Editing a minibinder against an HsdR N-terminal domain

The starting design is a helical minibinder of 75 residues, modelled against a type I restriction enzyme HsdR N-terminal domain-containing protein from a Flavobacteriales bacterium. All structures and effects on binding here come from computation, with no experiment behind them.

Target sequence: MGQGRIKCIVRNKWVAMTPEELVRQGVLTFLIDQLHYPKGRFVVEKVVKVNGMNKRADAIIHDTEGRPQMVIECKRKDSPLDQRTVAQIAMYNRSLDAPYLLLTNGEDAHILHISMESDSISTLRTIPNYEELMNHAV

Starting design: MIRFLANKKFSFFFFIFLRRILKEDPSKLREVIEMLLALDKKKGNSEKAKFYEELLKLSNEELEEFFKKELKKFQ

Folding the sequences together gives this model.
């Protein structure tokens, strides 16, 4: 049964190797190894209750006080990320109260700042490292 | 939109994931390439599909050496 499974870098356990999981593991590995996001501040495949409805986020990175800072949404490689799709996902994720959203299919990525205060969404040019994310220096 | 730099055959996130696979469990390389082949065949990416098919003809040792060479450029 080892065939068709890969190890999740965050949960340190074997999970089914699906097209979406390849993207998720690629993104998580990049954030952890290259951008220095600490493993211990991720939650993977988290179910969050919002307005009586269950929402699932592929991953959420938190600050030192346990507050969500970035929601990570992964799509399979063959899923297009056009502007309408990005906008829909951004609106869906507003209720998770994380100021940032990273959306990717492994080939393209969108990193967005979601301001609940001004009810606005803006695009960032680069994916911040963890220090930059914590200081909102993006 | 942030567009990740990738060579003609692999996305950037895949290179990073591949580096991890080579380090942790090289025997998974073949399974990963098989999945990428299936996805690119479904999308009609015949150039990438042919590339993956050629990779799958390699022995495990040859496949590892191929990816070690490809990943050297990102150190």
């Amino acid at each position: 049964m080892g065939q068709g499974r890969i190890k999740c870098i965050v949960r340190n356990k074997w999970v089914a190797m699906t097209p979406e999981e390849l993207v998720r593991q690629g993104v998580l590995t990049f954030l952890i190894d290259q951008l220095h996001y600490p493993k211990g501040r991720f939650v993977v495949e988290k179910v969050v209750k919002v307005n009586g409805m269950n929402k699932r986020a592929d991953a959420i990175i938190h600050d030192t006080e346990g507050r969500p800072q970035m929601v990570i949404e992964c799509k399979r490689k063959d899923s297009p990320l056009d502007q309408r799709t990005v906008a829909q996902i951004a609106m869906y994720n507003r209720s998770l109260d994380a100021p940032y959203l990273l959306l990717t299919n492994g080939e393209d990525a969108h990193i967005l700042h979601i301001s609940m205060e001004s009810d606005s969404i803006s695009t960032l040019r680069t994916i911040p490292n963890y220090e930059e994310l914590m200081n909102h220096a993006v | 939109m942030i567009r990740f730099l990738a060579n003609k055959k692999f996305s950037f996130f895949f290179f990073i994931f591949l580096r991890r696979i080579l380090k942790e469990d090289p025997s998974k390389l073949r399974e990963v390439i098989e999945m990428l082949l299936a996805l690119d065949k479904k999308k009609g990416n015949s150039e990438k599909a042919k590339f993956y098919e050629e990779l799958l003809k390699l022995s495990n040792e040859e496949l590892e050496e191929f990816f070690k060479k490809e990943l050297k450029k990102f150190q």

The binder's opening loop lies along the target around D108 and A109. Its first helix sets F13, F17 and R20 against the target helix running from L22 to Q34. Its second helix covers the target's M17, P19 and L22, then reaches the charged loop at K77. Each step edits the binder, working from the running best.

1. Is predicted binding preserved, improved or reduced following M1Y, F13S, M35W and K48Q? Prediction: greatly reduced. The variant cannot be placed reliably, so its contacts are unknown. Serine removes the ring that lay against the target's G26, V27 and F30, and tryptophan may crowd the target near P19, but neither suspicion is tested alone.

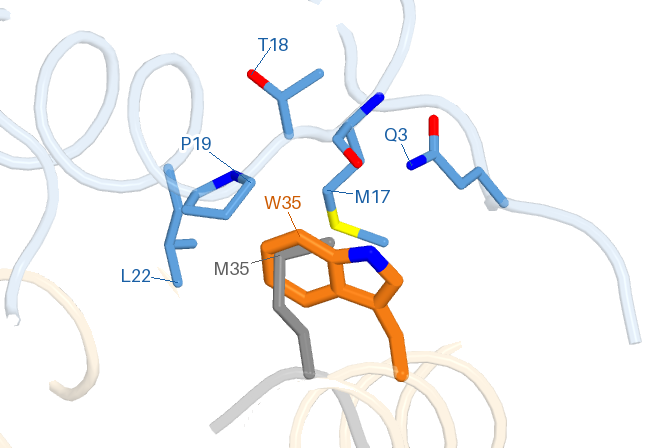
M35W near target M17, P19 and L22, with the old side chain gray, the new one orange and target residues blue. Dashes in these pictures mark polar contacts in a single prediction; the description keeps to bonds found in a majority of the models.

2. Is the R3A, F17Q, M35F variant expected to bind worse than the running best? Prediction: yes, worse. Again the placement is uncertain. The edits remove the charge that paired with target D108 and the ring that met target I6 and L22, while stiffening position 35. The starting design stays.

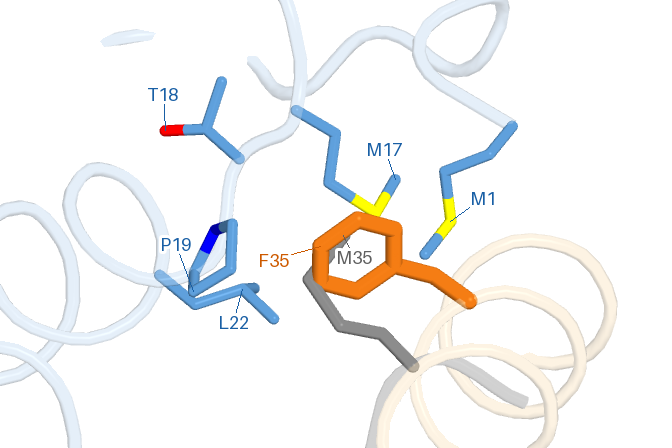
M35F beside target M17, T18, P19 and L22.

3. What is the expected binding outcome of M1V and F12L? Prediction: likely much improved, making this the running best. V1 still rests on target D108 and H110, and L12 on target F30. Binder L36 picks up target L22, but such similar contacts do little to explain so large a gain.

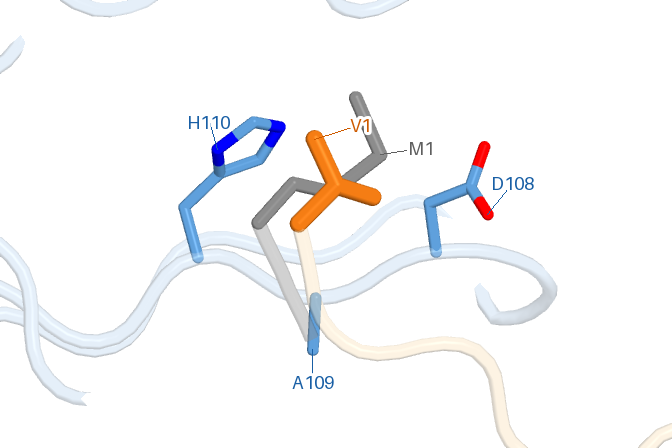
M1V with target D108, A109 and H110.

4. Do F4M, D25Q and Q75N make a tighter or a looser binder in the model? Prediction: tighter, and the edits carry forward. M4 keeps target A109 and I127, adds F30 and forms a backbone hydrogen bond with E107. Binder Q25 reaches further than aspartate, bonding to the target backbone at R5 and K7, although binder K28 loses its backbone bonds. N75 only grazes the target. Credit cannot be divided.

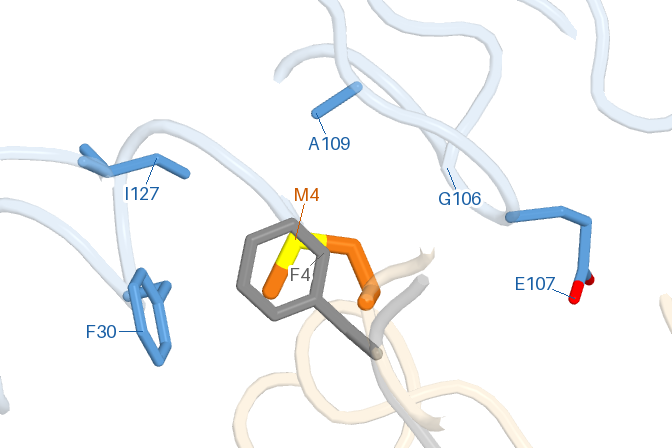
F4M among target F30, E107, A109 and I127.

5. How do Q25A and K28A rate for predicted binding? Prediction: harmful, most likely. Alanine at 25 cannot hydrogen-bond to the backbone of target R5 and K7, and it loses I6 too. Binder K28 was making only glancing contact, so position 25 looks the likelier cause, though both changed together.

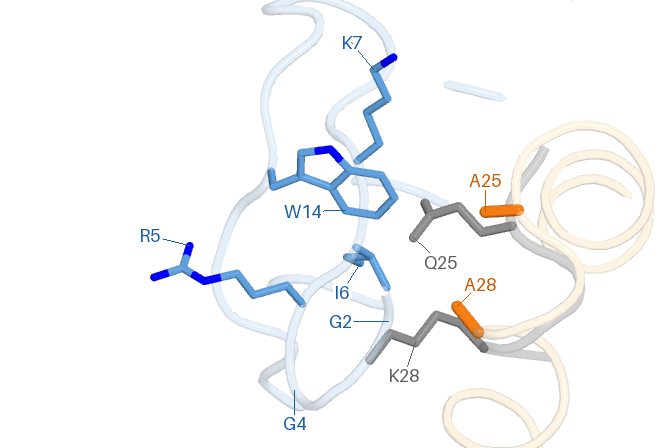
Q25A and K28A facing target R5, I6, K7 and W14.

6. Is predicted binding preserved, improved or reduced following Q25E, M35Y and L36T? Prediction: greatly reduced. Glutamate cannot donate hydrogen bonds as glutamine does, and E25 retains only target W14. The shorter T36 all but lets go of target L22 and K77. Y35 adds target T18, yet its bulk may shift the binder, whose F13 and F14 also lose contacts.

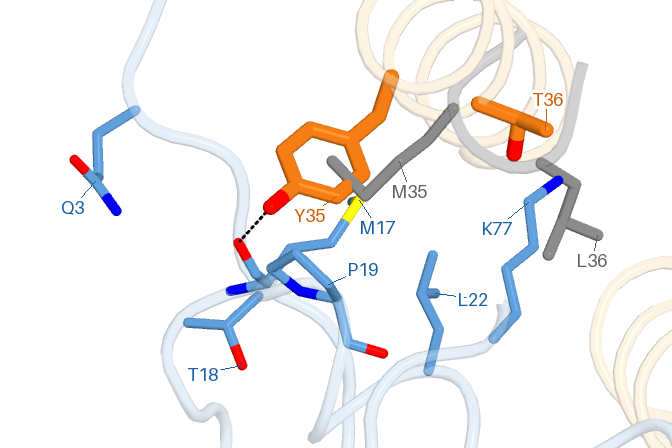
M35Y and L36T near target M17, P19, L22 and K77.

7. Is the I16A, M35I, L36E, L39V variant expected to bind worse than the running best? Prediction: no, it's better, and it takes over. E36 trades nonpolar contact for a salt bridge with target K77, and binder K43 gains one with target E107. The compact A16 keeps target T29 and F30, I35 keeps methionine's partners, and V39 adds target D78. Better charge pairing and less bulk may both help.

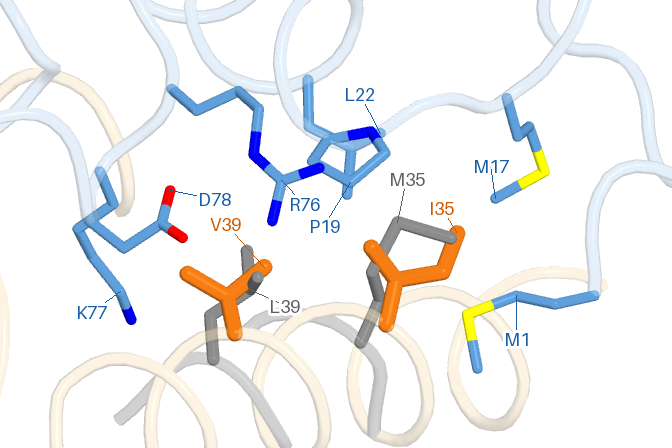
M35I and L39V with target M17, P19, L22, K77 and D78.

8. What is the expected binding outcome of R20K and I35V? Prediction: likely comparable, so the running best stays. V35 covers the same target M17, P19 and L22. K20 still lies against target I9 and T29 but loses arginine's hydrogen bonds to target K7, Q25 and T29, suggesting those bonds are dispensable here.

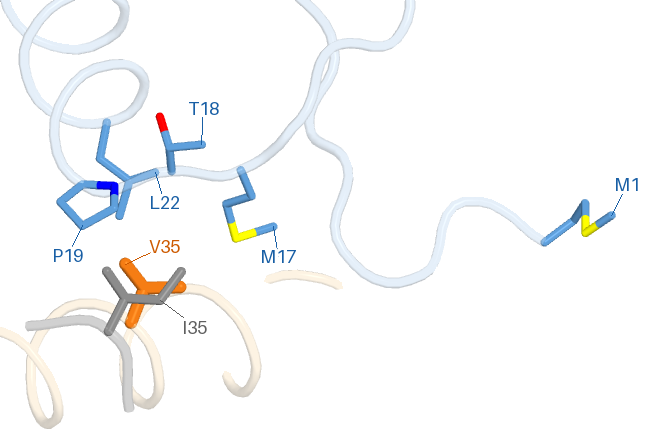
I35V against target M17, P19 and L22.

9. Do F13Y and R20N make a tighter or a looser binder in the model? Prediction: looser. Y13 gains a hydrogen bond to target T104 but loses I127, and its hydroxyl may be awkward in this largely nonpolar pocket. The short N20 loses arginine's hydrogen bonds and, unlike lysine, scarcely reaches target I9 and T29.

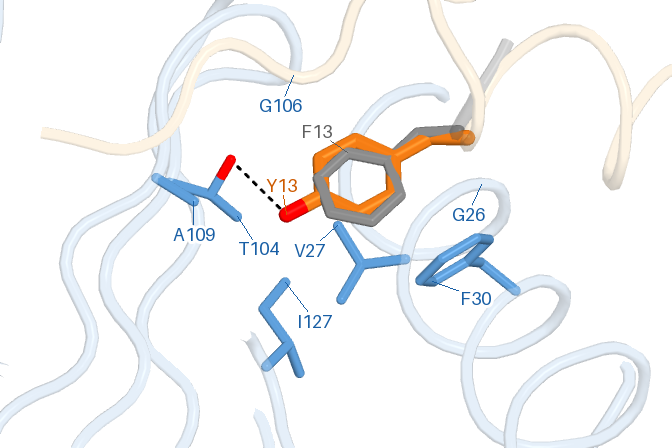
F13Y among target V27, F30, T104 and I127.

10. How do M4F, F15L and Q25D rate for predicted binding? Prediction: neutral, most likely, and they are not kept. F4 holds target F30, A109 and I127 and the backbone bond to E107, while position 15 remains off the interface. D25 gives up glutamine's hydrogen bonds with no net penalty, which tempers the reading of step 5. Binder K28 bonds to target G2 and may compensate.

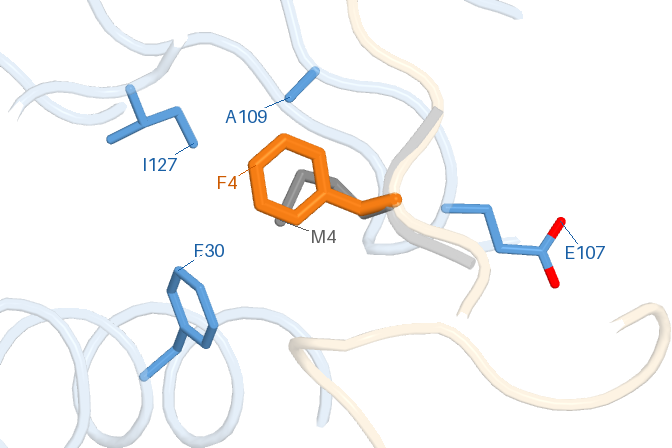
M4F with target F30, E107, A109 and I127.

11. Is predicted binding preserved, improved or reduced following I21V and E34R? Prediction: preserved, with no change of running best. Binder I21 only brushed target I6, and position 34 has no lasting contact with either charge, so little is at stake.

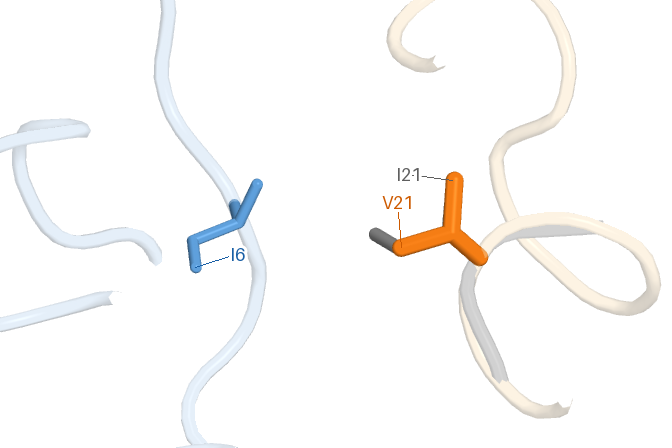
I21V near target I6.

12. Is the F17L, I35D, A38M, K43V variant expected to bind worse than the running best? Prediction: yes, worse. L17 loses target I6 and L22, D35 puts a charge on a nonpolar patch and loses target P19, and V43 cannot pair with target E107. M38's new contacts with target M1 and P19 apparently fail to compensate.

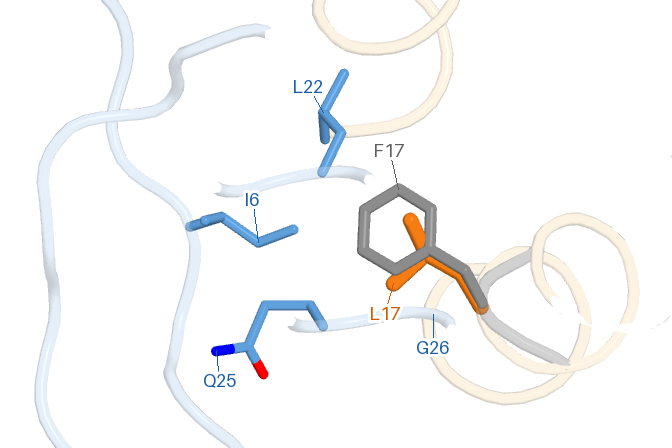
F17L near target I6, L22, Q25 and G26.

13. What is the expected binding outcome of L5A, L18I and N45D? Prediction: likely improved, so these edits carry forward. None of the original residues held steadily to the target, and afterwards only A5 skims target E107. The contacts leave the gain unexplained.

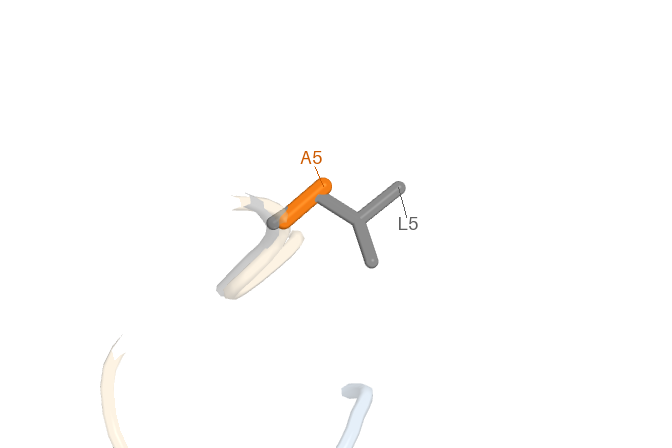
L5A, with no target residue close enough to draw.

14. Do F15L and S27E make a tighter or a looser binder in the model? Prediction: neither; affinity roughly matches the running best, which stays. Both positions remain clear of the target. Binder K28 gains a bond to the backbone of target R5, without evident benefit.

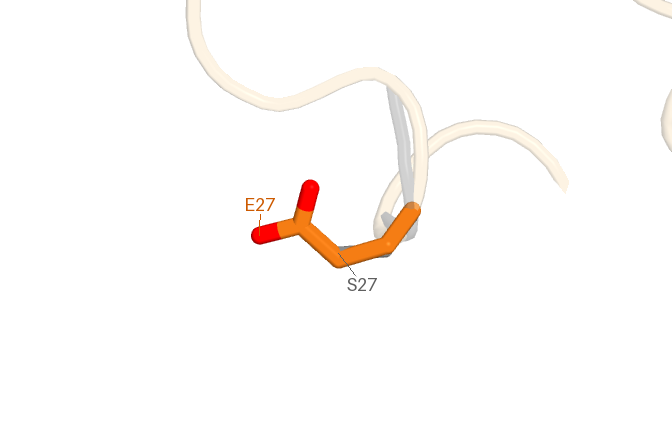
S27E, with no target residue within drawing range.

15. How do A16K, R20W, K28Q and I35F rate for predicted binding? Prediction: very harmful, most likely. K16 gains a salt bridge to target D33 and a hydrogen bond to Q34. However, W20 loses arginine's charge and hydrogen bonds, Q28 leaves target I6 and M17 for W14, and F35 brings a ring back beside target P19. The extra bulk may unseat the helices despite the new contacts.

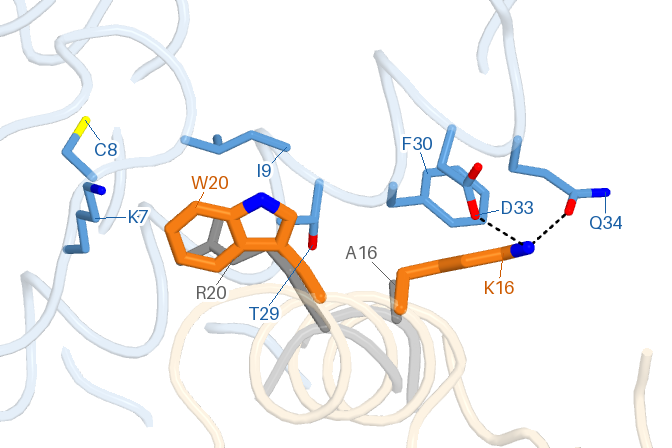
R20W and A16K along target I9, T29, F30, D33 and Q34.

16. Is predicted binding preserved, improved or reduced following D40A and K42R? Prediction: preserved, and the running best stands. A40 drops the salt bridge to target K77, while R42 makes one with target D78 but remains near the like-charged R76. Binder K43 and K48 also part from target E107. Salt bridges here seem to some extent exchangeable.

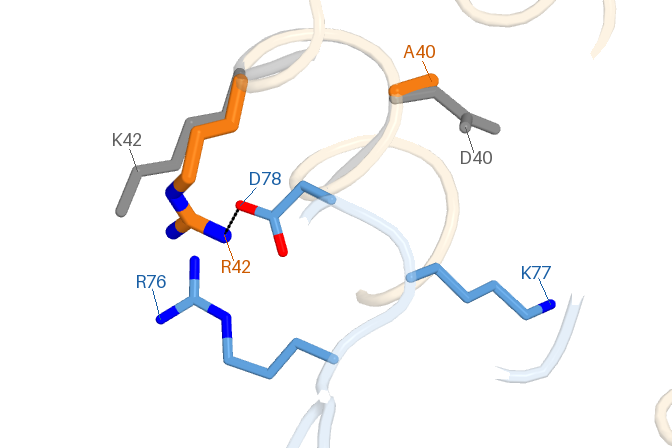
K42R and D40A beside target R76, K77 and D78.

17. Is the M4A, R20L, K28W variant expected to bind worse than the running best? Prediction: yes, far worse. A4 keeps its backbone bond but is too short for target F30, A109 and I127. L20 retains only target T29, without hydrogen bonds. W28 settles against target I6, K7 and W14, apparently displacing binder Q25. Any of these could be costly.

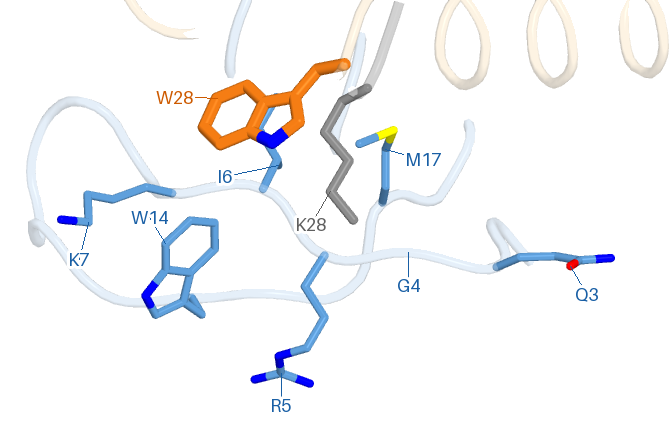
K28W near target I6, K7, W14 and M17.

18. What is the expected binding outcome of A16L, R19L and Q25R? Prediction: likely much impaired. L16 exchanges target T29 for Q34, and L19 loses a faint contact with that same Q34. R25 loses target I6 and the bond to K7, bringing positive charge near a basic strand. Repulsion is plausible, though not isolated.

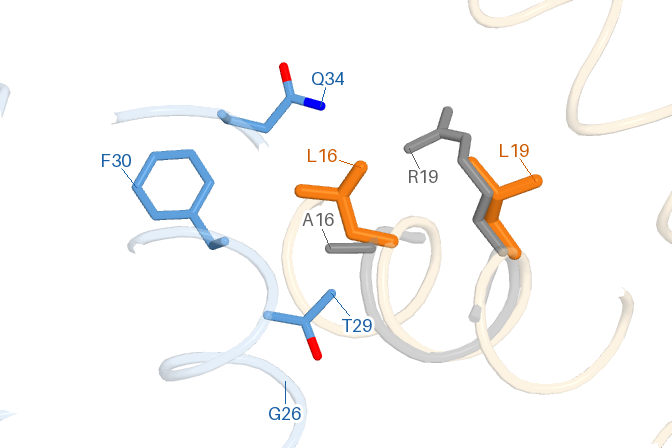
A16L and R19L near target T29, F30 and Q34.

19. Do A5I and F13N make a tighter or a looser binder in the model? Prediction: looser. Position 5 had hardly any contact to lose. The small, polar N13 no longer reaches target F30, T104 or I127, so an underfilled pocket is the likelier explanation.

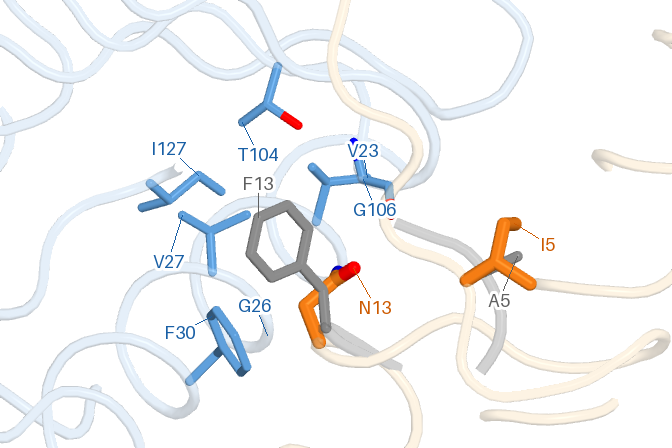
F13N and A5I, with target V27, F30, T104 and I127.

The overall best is the design from step 13, which also carries the edits of steps 3, 4 and 7. It has a confidently modelled interface and is predicted to bind far better than the start.

Final design: VIRMAANKKFSLFFFAFIRRILKEQPSKLREVIEIELAVDKKKGDSEKAKFYEELLKLSNEELEEFFKKELKKFN

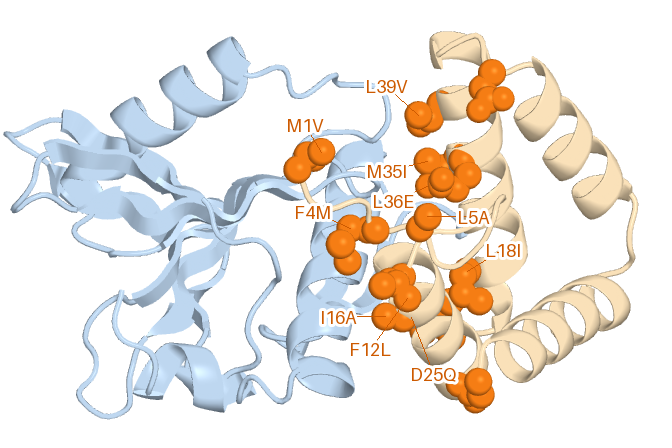
The final complex, with the target pale blue, the binder pale orange and side chains that differ from the start as orange spheres.

The predictions favor a nonpolar core, though edits always came in groups and single-position lessons are inferences. The binder's F13 fills the pocket at target V27, F30 and I127, and its F17 covers target I6 and L22. Every variant replacing either fared worse. Binder position 4 suits methionine or phenylalanine, position 35 suits isoleucine or valine against target M17, P19 and L22, and V1, L12 and A16 all arrived in favorable steps.

Around that core, the predictions favor arginine or lysine at binder position 20, lysine at 28, glutamine or aspartate at 25, and an acidic residue such as E36 facing target K77. They argue against smaller or more polar residues at 13 and 17, alanine at 4, aromatic or acidic residues at 35, and short or uncharged replacements at 20.